The starting design was a 119-residue nanobody directed at a Bacillota protein annotated as "Transcriptional", of which the sequence below may be a single domain. All structures and binding effects described here were computed, and none was measured.

Target sequence: MDKILSLLRNNARLSHRELGVMLGISEAEAALRIKKLEDEGIIKGYLTICNESKIDQAPVHAMIELKVVPMKEFGFQDIANRVVALEAVDSVYLMAGDYDLAVFVKGKTMQEVATFVAKRLATLDSVISTNTHFILNKYKENGIMLEDGSTQDIRSTLKSE

Starting nanobody: EVQLVESGGGLVQPGGSLRLSCAASGFTFRNHAMSWVRQAPGKGLEWIGRIDLGDYTEYNPSLQSLVTISRDNSKNTLYLQMNSLRAEDTATYYCARNDPADPFEFEYWGQGTTVTVSS

Backbone model:
Amino acid sequence: MDKILSLLRNNARLSHRELGVMLGISEAEAALRIKKLEDEGIIKGYLTICNESKIDQAPVHAMIELKVVPMKEFGFQDIANRVVALEAVDSVYLMAGDYDLAVFVKGKTMQEVATFVAKRLATLDSVISTNTHFILNKYKENGIMLEDGSTQDIRSTLKSE
Amino acid sequence: EVQLVESGGGLVQPGGSLRLSCAASGFTFRNHAMSWVRQAPGKGLEWIGRIDLGDYTEYNPSLQSLVTISRDNSKNTLYLQMNSLRAEDTATYYCARNDPADPFEFEYWGQGTTVTVSS
């Protein structure tokens, strides 16, 4: 893996100057390398991973199993392209196993998610069935632990010495 | 604040063509489905079509041979191209931002731009 990609995957907020120091290159060279990775489509974007349990009005999340009929000349690509175009959709994965696509969605309420599944997913021509799984809690996402390791009572810690 | 501002309306001859624009601001334009809706004088609202993410379009079947919806995400602008215009296409044309879940519900509307088709 490219060293600059590894550093950015651990901390995407590293400045070009910081990356230059870590890599033994100039700030300008670090900037050029990042720009090149972005232009080539190797870096597609940057995300902030949040513990939504600490945020008021966090969205409801669901994973939807889709079973579909693949198109003869396009396989699953045509249906995947249609699903990624829907604004409530966060992620789409082609799956091995009992269903074909895992579709992750968000909405303001469970009713909004259910409406989306009924009116936008289940109505797609090649969709055989949907199965909705509401996500009740997220413990770890993209390698980031969302529950703190502990909230220590500082008084308890001091007394144990 | 979400704002949608239509432009490009006016007087056009029967058989002519017209392109309407909708300038969007106050939200991440490329991440939302957008629609065109029209209202002829004394008539109800008529949905023209929608553009989803990735530029997938869906049209009112009665209009689909006459209209094309497109957008330019770099300019935050939605377009409606209308061809072979008839007197019955005289209406106020609105752009609207779609509800994320219900394809025929709209969260925000523009003020509209008026198109008059007459000799």
């Amino acid at each position: 893996m490219d060293k600059i990609l590894s550093l950015l995957r651990n901390n995407a907020r590293l400045s070009h100057r910081e990356l230059g120091v870590m890599l033994g290159i100039s700030e300008a060279e670090a900037a050029l390398r990042i720009k090149k990775l972005e232009d080539e489509g190797i870096i597609k974007g940057y995300l902030t991973i949040c513990n939504e349990s600490k945020i008021d009005q966090a969205p409801v999340h669901a994973m939807i199993e889709l079973k579909v009929v693949p198109m003869k000349e396009f396989g699953f690509q045509d249906i995947a392209n249609r699903v990624v175009a829907l604004e409530a959709v966060d992620s789409v994965y082609l799956m091995a196993g009992d269903y074909d696509l895992a579709v992750f969605v968000k909405g303001k309420t469970m009713q909004e998610v259910a409406t989306f599944v009924a009116k936008r997913l289940a109505t797609l021509d090649s969709v055989i069935s949907t199965n909705t799984h509401f996500i009740l809690n997220k413990y770890k996402e993209n390698g980031i632990m969302l529950e703190d390791g502990s909230t220590q009572d500082i008084r308890s810690t001091l007394k144990s010495e | 604040e979400v704002q949608l501002v239509e432009s490009g309306g006016g007087l056009v001859q029967p058989g002519g063509s017209l392109r309407l624009s909708c300038a969007a601001s106050g939200f991440t334009f490329r991440n939302h489905a957008m629609s065109w809706v029209r209202q002829a004088p004394g008539k109800g609202l008529e949905w023209i079509g929608r553009i989803d993410l990735g530029d997938y379009t869906e049209y009112n079947p009665s209009l689909q041979s006459l209209v094309t919806i497109s957008r330019d995400n770099s300019k935050n602008t939605l377009y409606l191209q209308m061809n072979s215009l008839r007197a019955e296409d005289t209406a106020t044309y609105y752009c609207a931002r779609n509800d994320p879940a219900d394809p025929f519900e709209f969260e925000y509307w523009g003020q509209g731009t008026t198109v008059t088709v007459s000799s």

Residues are numbered sequentially along each chain, without an antibody numbering scheme. The nanobody sat with all three binding loops on the target. In CDR1, His32 and Ala33 met target Glu87. In CDR2, Asp52 paired with target Arg82 and Arg120, while Leu53 and Tyr56 lay along the stretch from Arg82 to Glu87. In CDR3, Pro100 rested on target Glu87, and Ala101, Asp102 and Pro103 lined the target helix carrying Thr115, Phe116, Lys119 and Arg120. Each mutant was made from the best design so far, called the reference, and compared with it.

## Ala33Tyr, Arg50Phe and Pro100Asp

The predicted effect of Ala33Tyr, Arg50Phe and Pro100Asp on binding was strongly unfavorable. In the reference, the Ala33 backbone hydrogen-bonded to target Glu87, Pro100 rested against that glutamate, and Arg50 lay near the like charges of target Arg82 and Arg120. The mutant could not be placed reliably on the target. A bulky ring and a new acid may have disturbed the fit around Glu87, but no replacement was isolated.

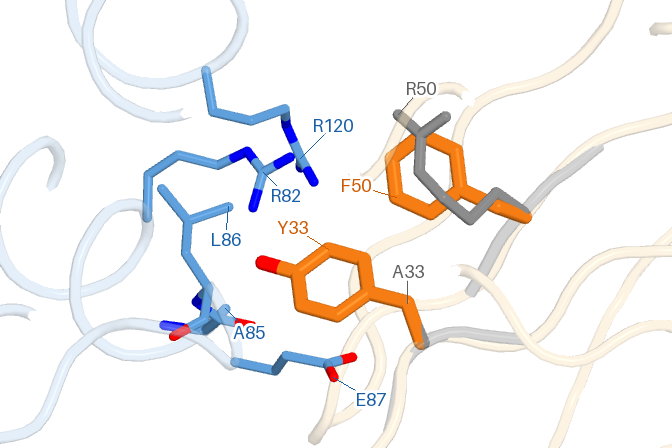
Arg50Phe and Ala33Tyr overlaid on the reference pose, with old side chains gray, new ones orange, and target residues including Arg82, Glu87 and Arg120 blue. In every panel, a dashed line is a polar contact in that particular model; the text follows the consensus of the predictions, so the two can differ.

## Tyr56Phe

Here is what Tyr56Phe did to this binder: it left predicted affinity about the same. Tyrosine had leaned on target Arg82, and phenylalanine kept that contact while also touching Ala85. The hydroxyl therefore seemed dispensable. The reference kept its tyrosine.

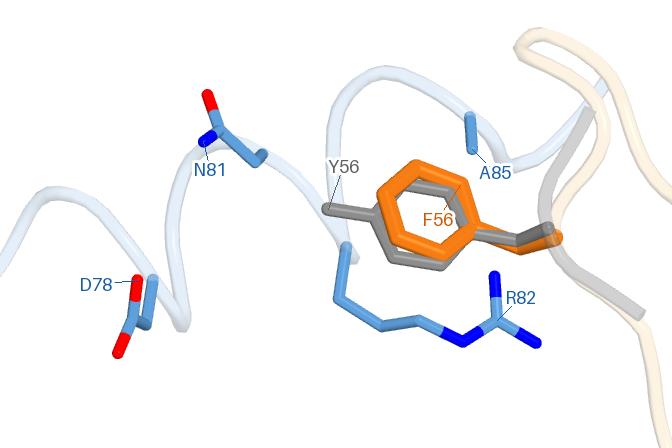
Tyr56Phe beside target Asp78, Asn81, Arg82 and Ala85.

## Asn31Arg, Ala101Leu and Glu107Asp

Taken together, Asn31Arg, Ala101Leu and Glu107Asp appeared to disfavor binding heavily in the prediction. Asn31 had only grazed target Glu87, as Glu107 had target Lys108, whereas Ala101 sat against target Thr115 and Phe116. No dependable complex emerged, and the old contacts did not reveal which replacement was responsible.

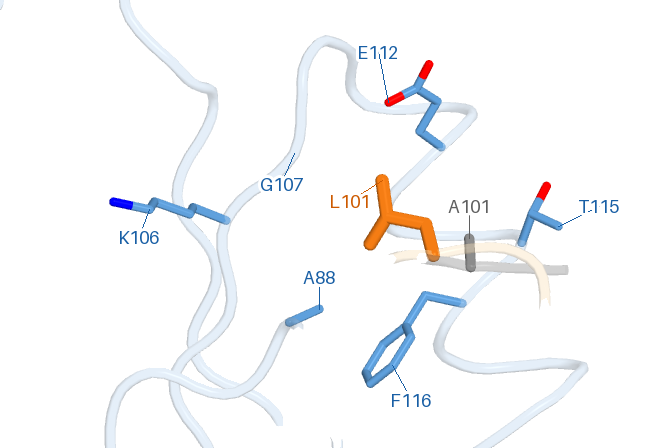
Ala101Leu among target Ala88, Glu112, Thr115 and Phe116.

## Asp102Lys

With Asp102Lys, modelled binding deteriorated sharply relative to the reference. Asp102 had lain against target Lys119 and formed a salt bridge with it, and the mutant had no trustworthy placement. Reversing the charge probably turned an attraction into a repulsion between two lysines.

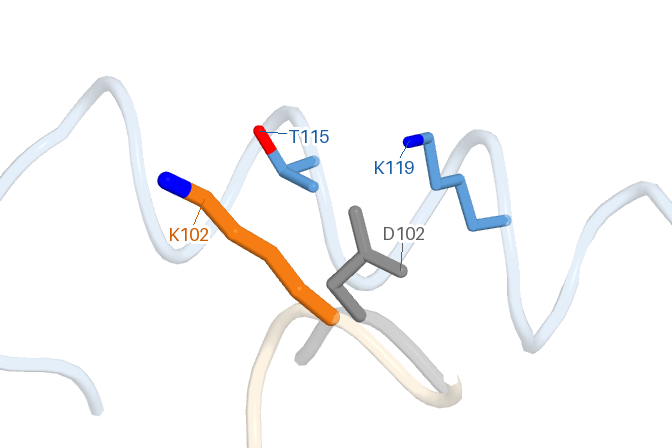
Asp102Lys overlaid on the reference pose, near target Thr115 and Lys119.

## Ala33Thr

For Ala33Thr, the prediction was improved binding. The hydrogen bond to target Glu87 survived, as a bond made by the backbone can when the side chain changes. Elsewhere, binder Arg50 was no longer close to target Arg82. Threonine gained no contact of its own, so the benefit may have come from a small shift that eased this repulsion. The mutant became the reference.

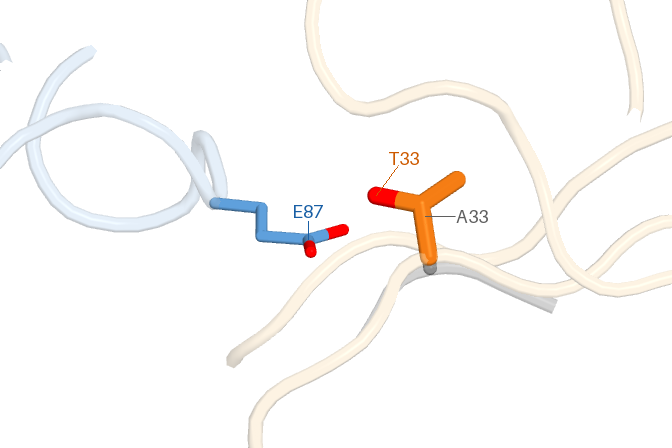
Ala33Thr next to target Glu87.

## His32Arg, Glu58Arg and Asn98Leu

His32Arg, Glu58Arg and Asn98Leu had a very unfavorable computed effect on binding. His32 had touched and hydrogen-bonded to target Glu87, Asn98 had brushed it, and Glu58 had formed a salt bridge with target Arg82. The mutant's position on the target was uncertain. Setting an arginine opposite Arg82 was a plausible cause, although the other replacements could have contributed.

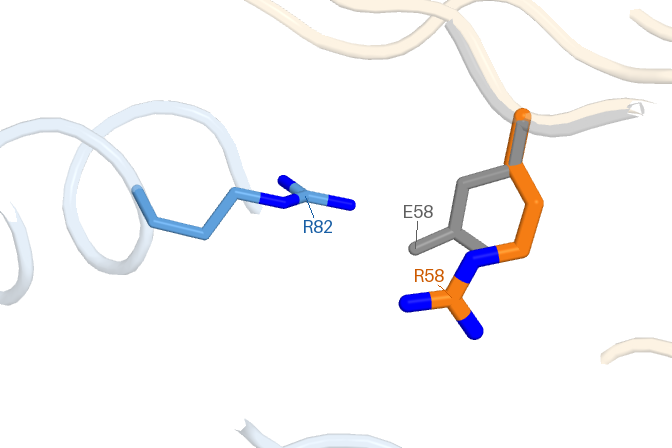
Glu58Arg overlaid on the reference pose, with target Arg82.

## Glu107Asp

What Glu107Asp did to this binder was to lower its predicted affinity greatly. Glu107 had made only a glancing contact with target Lys108, yet shortening it by one methylene, with the charge intact, left no reliable complex. The contacts did not explain so large an effect. The result did suggest that this replacement could have accounted for the earlier loss alongside Asn31Arg and Ala101Leu.

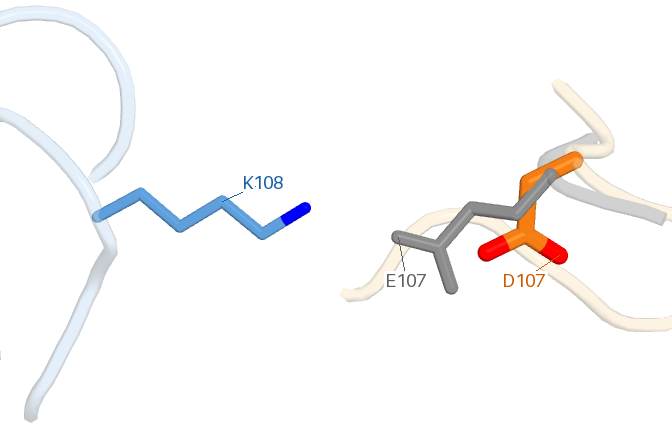
Glu107Asp near target Lys108.

## Tyr56Lys, Glu58Asp and Pro103Asn

As a group, Tyr56Lys, Glu58Asp and Pro103Asn appeared to work strongly against modelled binding. In the reference, Tyr56 covered target Asn81, Arg82 and Ala85, Glu58 paired with Arg82, and Pro103 rested on target Lys119 and Arg120. No convincing arrangement was found for the mutant. A positive charge beside Arg82, an acid with less reach and a loop freed from proline's constraint were all possible causes.

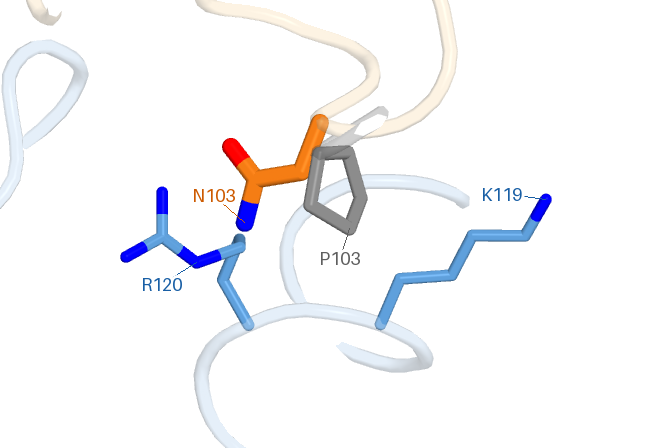
Pro103Asn overlaid on the reference pose, beside target Lys119 and Arg120.

## Asp52Gln

After Asp52Gln, predicted binding fell far below that of the reference. Asp52 had bridged target Arg82 and Arg120 while touching Ala85, and the mutant could not be positioned with confidence. Glutamine can form hydrogen bonds but is longer and neutral. A compact negative charge probably mattered between these arginines, especially with binder Arg50 adding positive charge nearby.

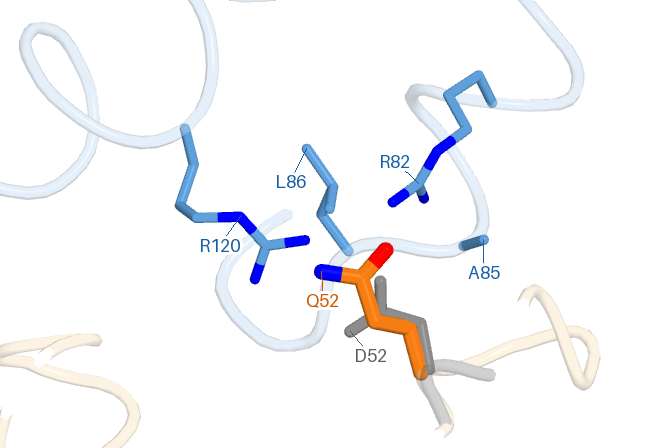
Asp52Gln overlaid on the reference pose, among target Arg82, Ala85, Leu86 and Arg120.

## Asn31Arg, Asp52Leu and Ala101Leu

For Asn31Arg, Asp52Leu and Ala101Leu, the prediction was much weaker binding. Asn31 had skimmed target Glu87 and Ala101 had met target Thr115 and Phe116, but the mutant gave no dependable contacts for comparison. Leucine at 52, like glutamine, could not form the salt bridges to target Arg82 and Arg120. That may have been enough, so little could be concluded about the other two replacements.

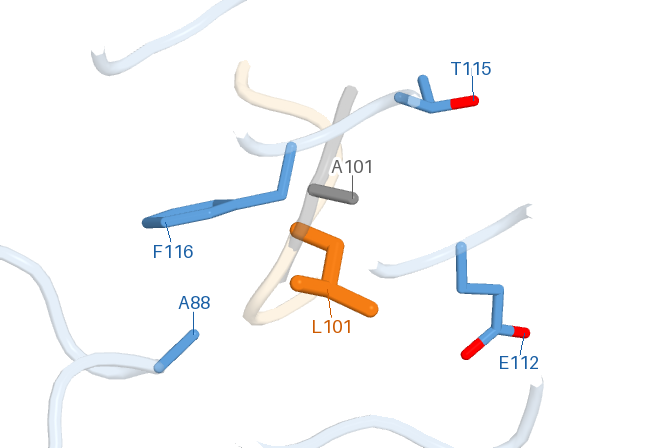
Ala101Leu with target Ala88, Glu112, Thr115 and Phe116.

## Leu53Met

The expected effect of Leu53Met on binding was severely unfavorable. Leu53 had nestled against target Ala85 and Glu87, with a backbone-to-backbone hydrogen bond to Ala85. Methionine is also hydrophobic, yet the mutant had no well-defined placement. Leucine's branched shape may have seated the backbone for that bond in a way the more flexible chain could not.

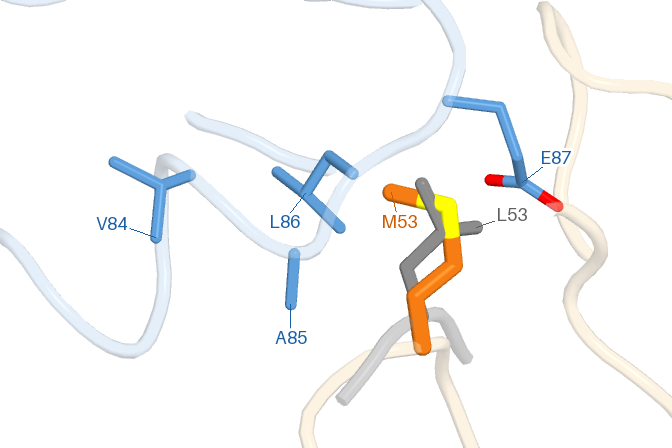
Leu53Met alongside target Val84, Ala85, Leu86 and Glu87.

## Tyr56Phe, Asp99Ser and Ala101Val

Here is what Tyr56Phe, Asp99Ser and Ala101Val did together: they lowered predicted affinity. Phe56 kept the contacts with target Asn81, Arg82 and Ala85. Ser99 removed a like charge from beside target Glu112 but made no lasting contact itself. Val101 still touched target Phe116 and exchanged Thr115 for Glu112. Since Tyr56Phe alone had been about neutral, the loss more likely arose at 99 or 101, despite the apparent relief of a repulsion.

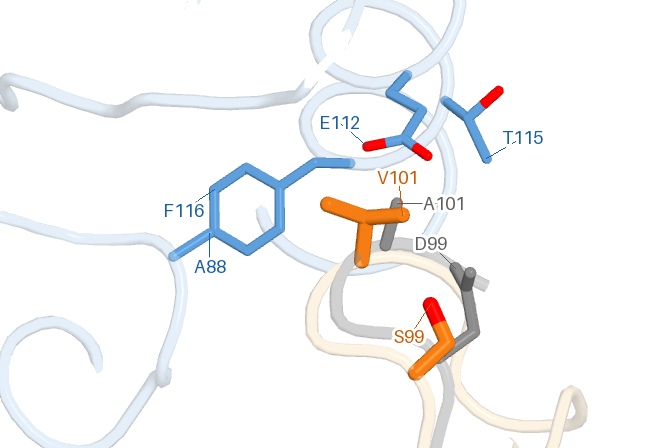
Ala101Val and Asp99Ser near target Ala88, Glu112, Thr115 and Phe116.

## His32Lys, Tyr56Phe and Glu107Val

Taken together, His32Lys, Tyr56Phe and Glu107Val appeared to favor binding in the prediction. Lys32 lost histidine's hydrogen bond to target Glu87 but stayed against it, where a positive charge may have helped even without a salt bridge. Phe56 held the same contacts as tyrosine. Val107 gave up the faint touch on target Lys108, suggesting that this contact was not required. No single replacement could be credited, and all three passed into the new reference.

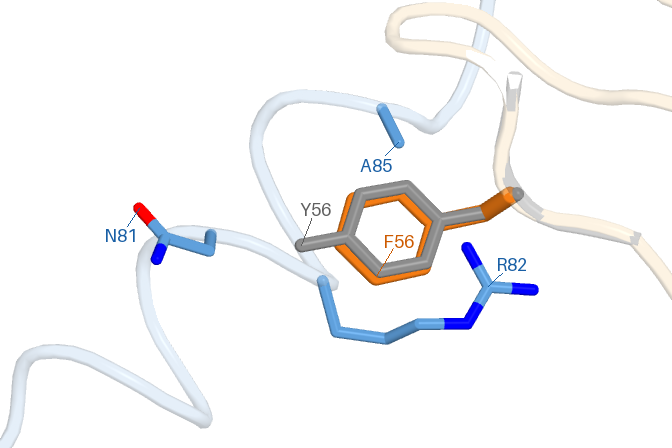
Tyr56Phe against target Asn81, Arg82 and Ala85.

## Thr33Ser, Leu53Tyr and Pro103Arg

With Thr33Ser, Leu53Tyr and Pro103Arg, computed binding deteriorated greatly. Thr33 and Leu53 had supplied backbone hydrogen bonds to target Glu87 and Ala85 respectively, and Pro103 had lain against target Lys119 and Arg120. No credible complex was obtained. Tyrosine may have fitted poorly in leucine's place, and arginine would have brought positive charge to a positive patch, but their effects could not be separated.

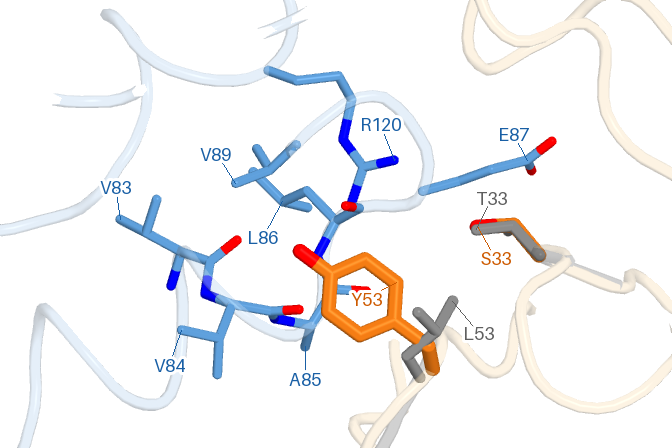
Leu53Tyr and Thr33Ser overlaid on the reference pose, around target Val84, Ala85, Leu86 and Glu87.

## Pro103Glu

For Pro103Glu, the prediction was greatly weakened binding. An acid might seem suited to target Lys119 and Arg120, but where proline had pressed against both, glutamate scarcely reached Arg120. Binder Ala101 also lost target Thr115, and binder Arg50 came close to target Arg82 again. These wider changes suggested that proline's rigid ring helped to shape CDR3 and seat the nanobody.

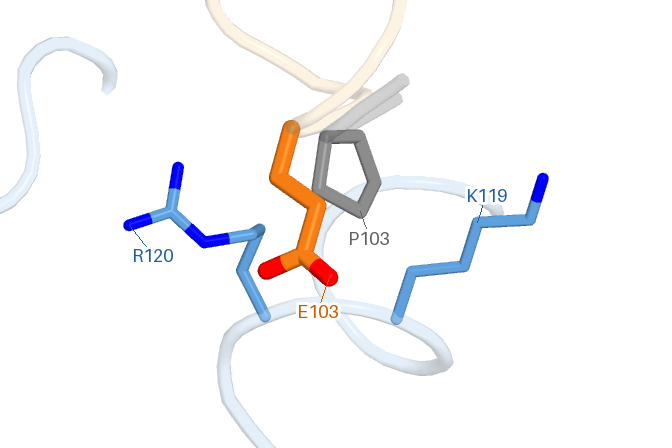
Pro103Glu beside target Lys119 and Arg120.

## Ala101Phe

The predicted effect of Ala101Phe on binding was favorable. In the reference, alanine touched target Glu112, Thr115 and Phe116. Phenylalanine kept Glu112 and Phe116, gave up Thr115, and extended to Ala88, Lys106 and Gly107. Its broad ring probably covered surface that a methyl group could not reach. Leucine and valine had appeared here only alongside other replacements, so whether the ring itself was needed remained open. Phe101 was carried forward.

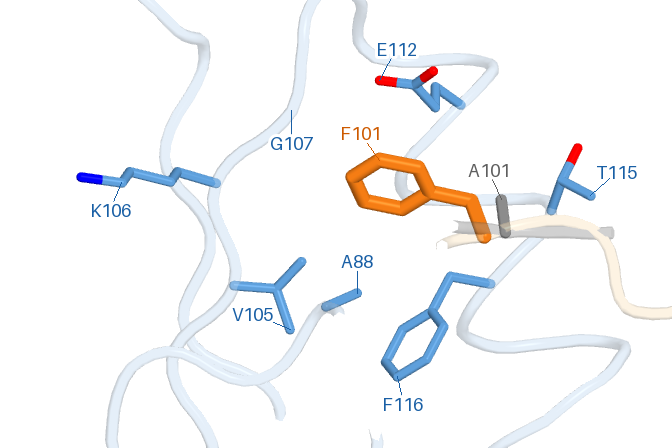
Ala101Phe among target Ala88, Lys106, Gly107, Glu112 and Phe116.

## The final design and what the target favored

The best design carried His32Lys, Ala33Thr, Tyr56Phe, Ala101Phe and Glu107Val. It was predicted to bind far better than the starting nanobody, and its interface was modelled with confidence.

Final nanobody: EVQLVESGGGLVQPGGSLRLSCAASGFTFRNKTMSWVRQAPGKGLEWIGRIDLGDFTEYNPSLQSLVTISRDNSKNTLYLQMNSLRAEDTATYYCARNDPFDPFEFVYWGQGTTVTVSS

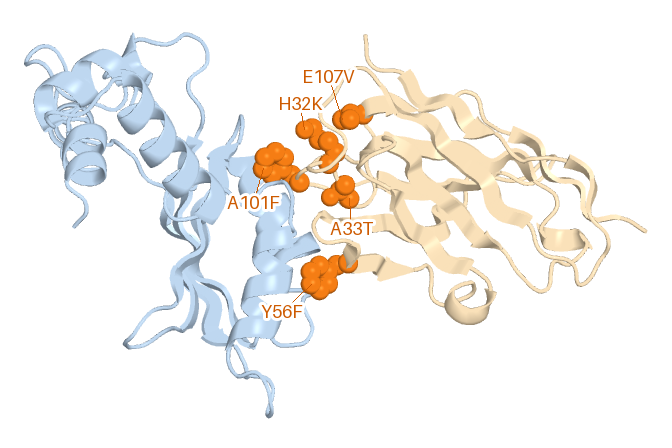
The whole final complex, with the target pale blue, the binder pale orange and the side chains that differ from the start shown as orange spheres.

The predictions favored a binder that met the target's basic residues with well-placed acids: Asp52 between Arg82 and Arg120, Asp102 at Lys119 and, on less direct evidence, Glu58 at Arg82. Beside these, they favored nonpolar side chains of particular shapes. Leucine suited position 53 against target Ala85, either tyrosine or phenylalanine suited 56, phenylalanine at 101 spanned target Ala88 to Phe116, and proline suited 103 against target Lys119 and Arg120. Near target Glu87, threonine was preferred to alanine at 33. Lysine at 32 and valine at 107 were supported only as part of a combination.

The changes to avoid, according to the predictions, were neutralizing Asp52, reversing the charge of Asp102 and trading Pro103 for a seemingly complementary charge. Methionine at 53 and aspartate at 107 were also strongly disfavored, however conservative those replacements looked.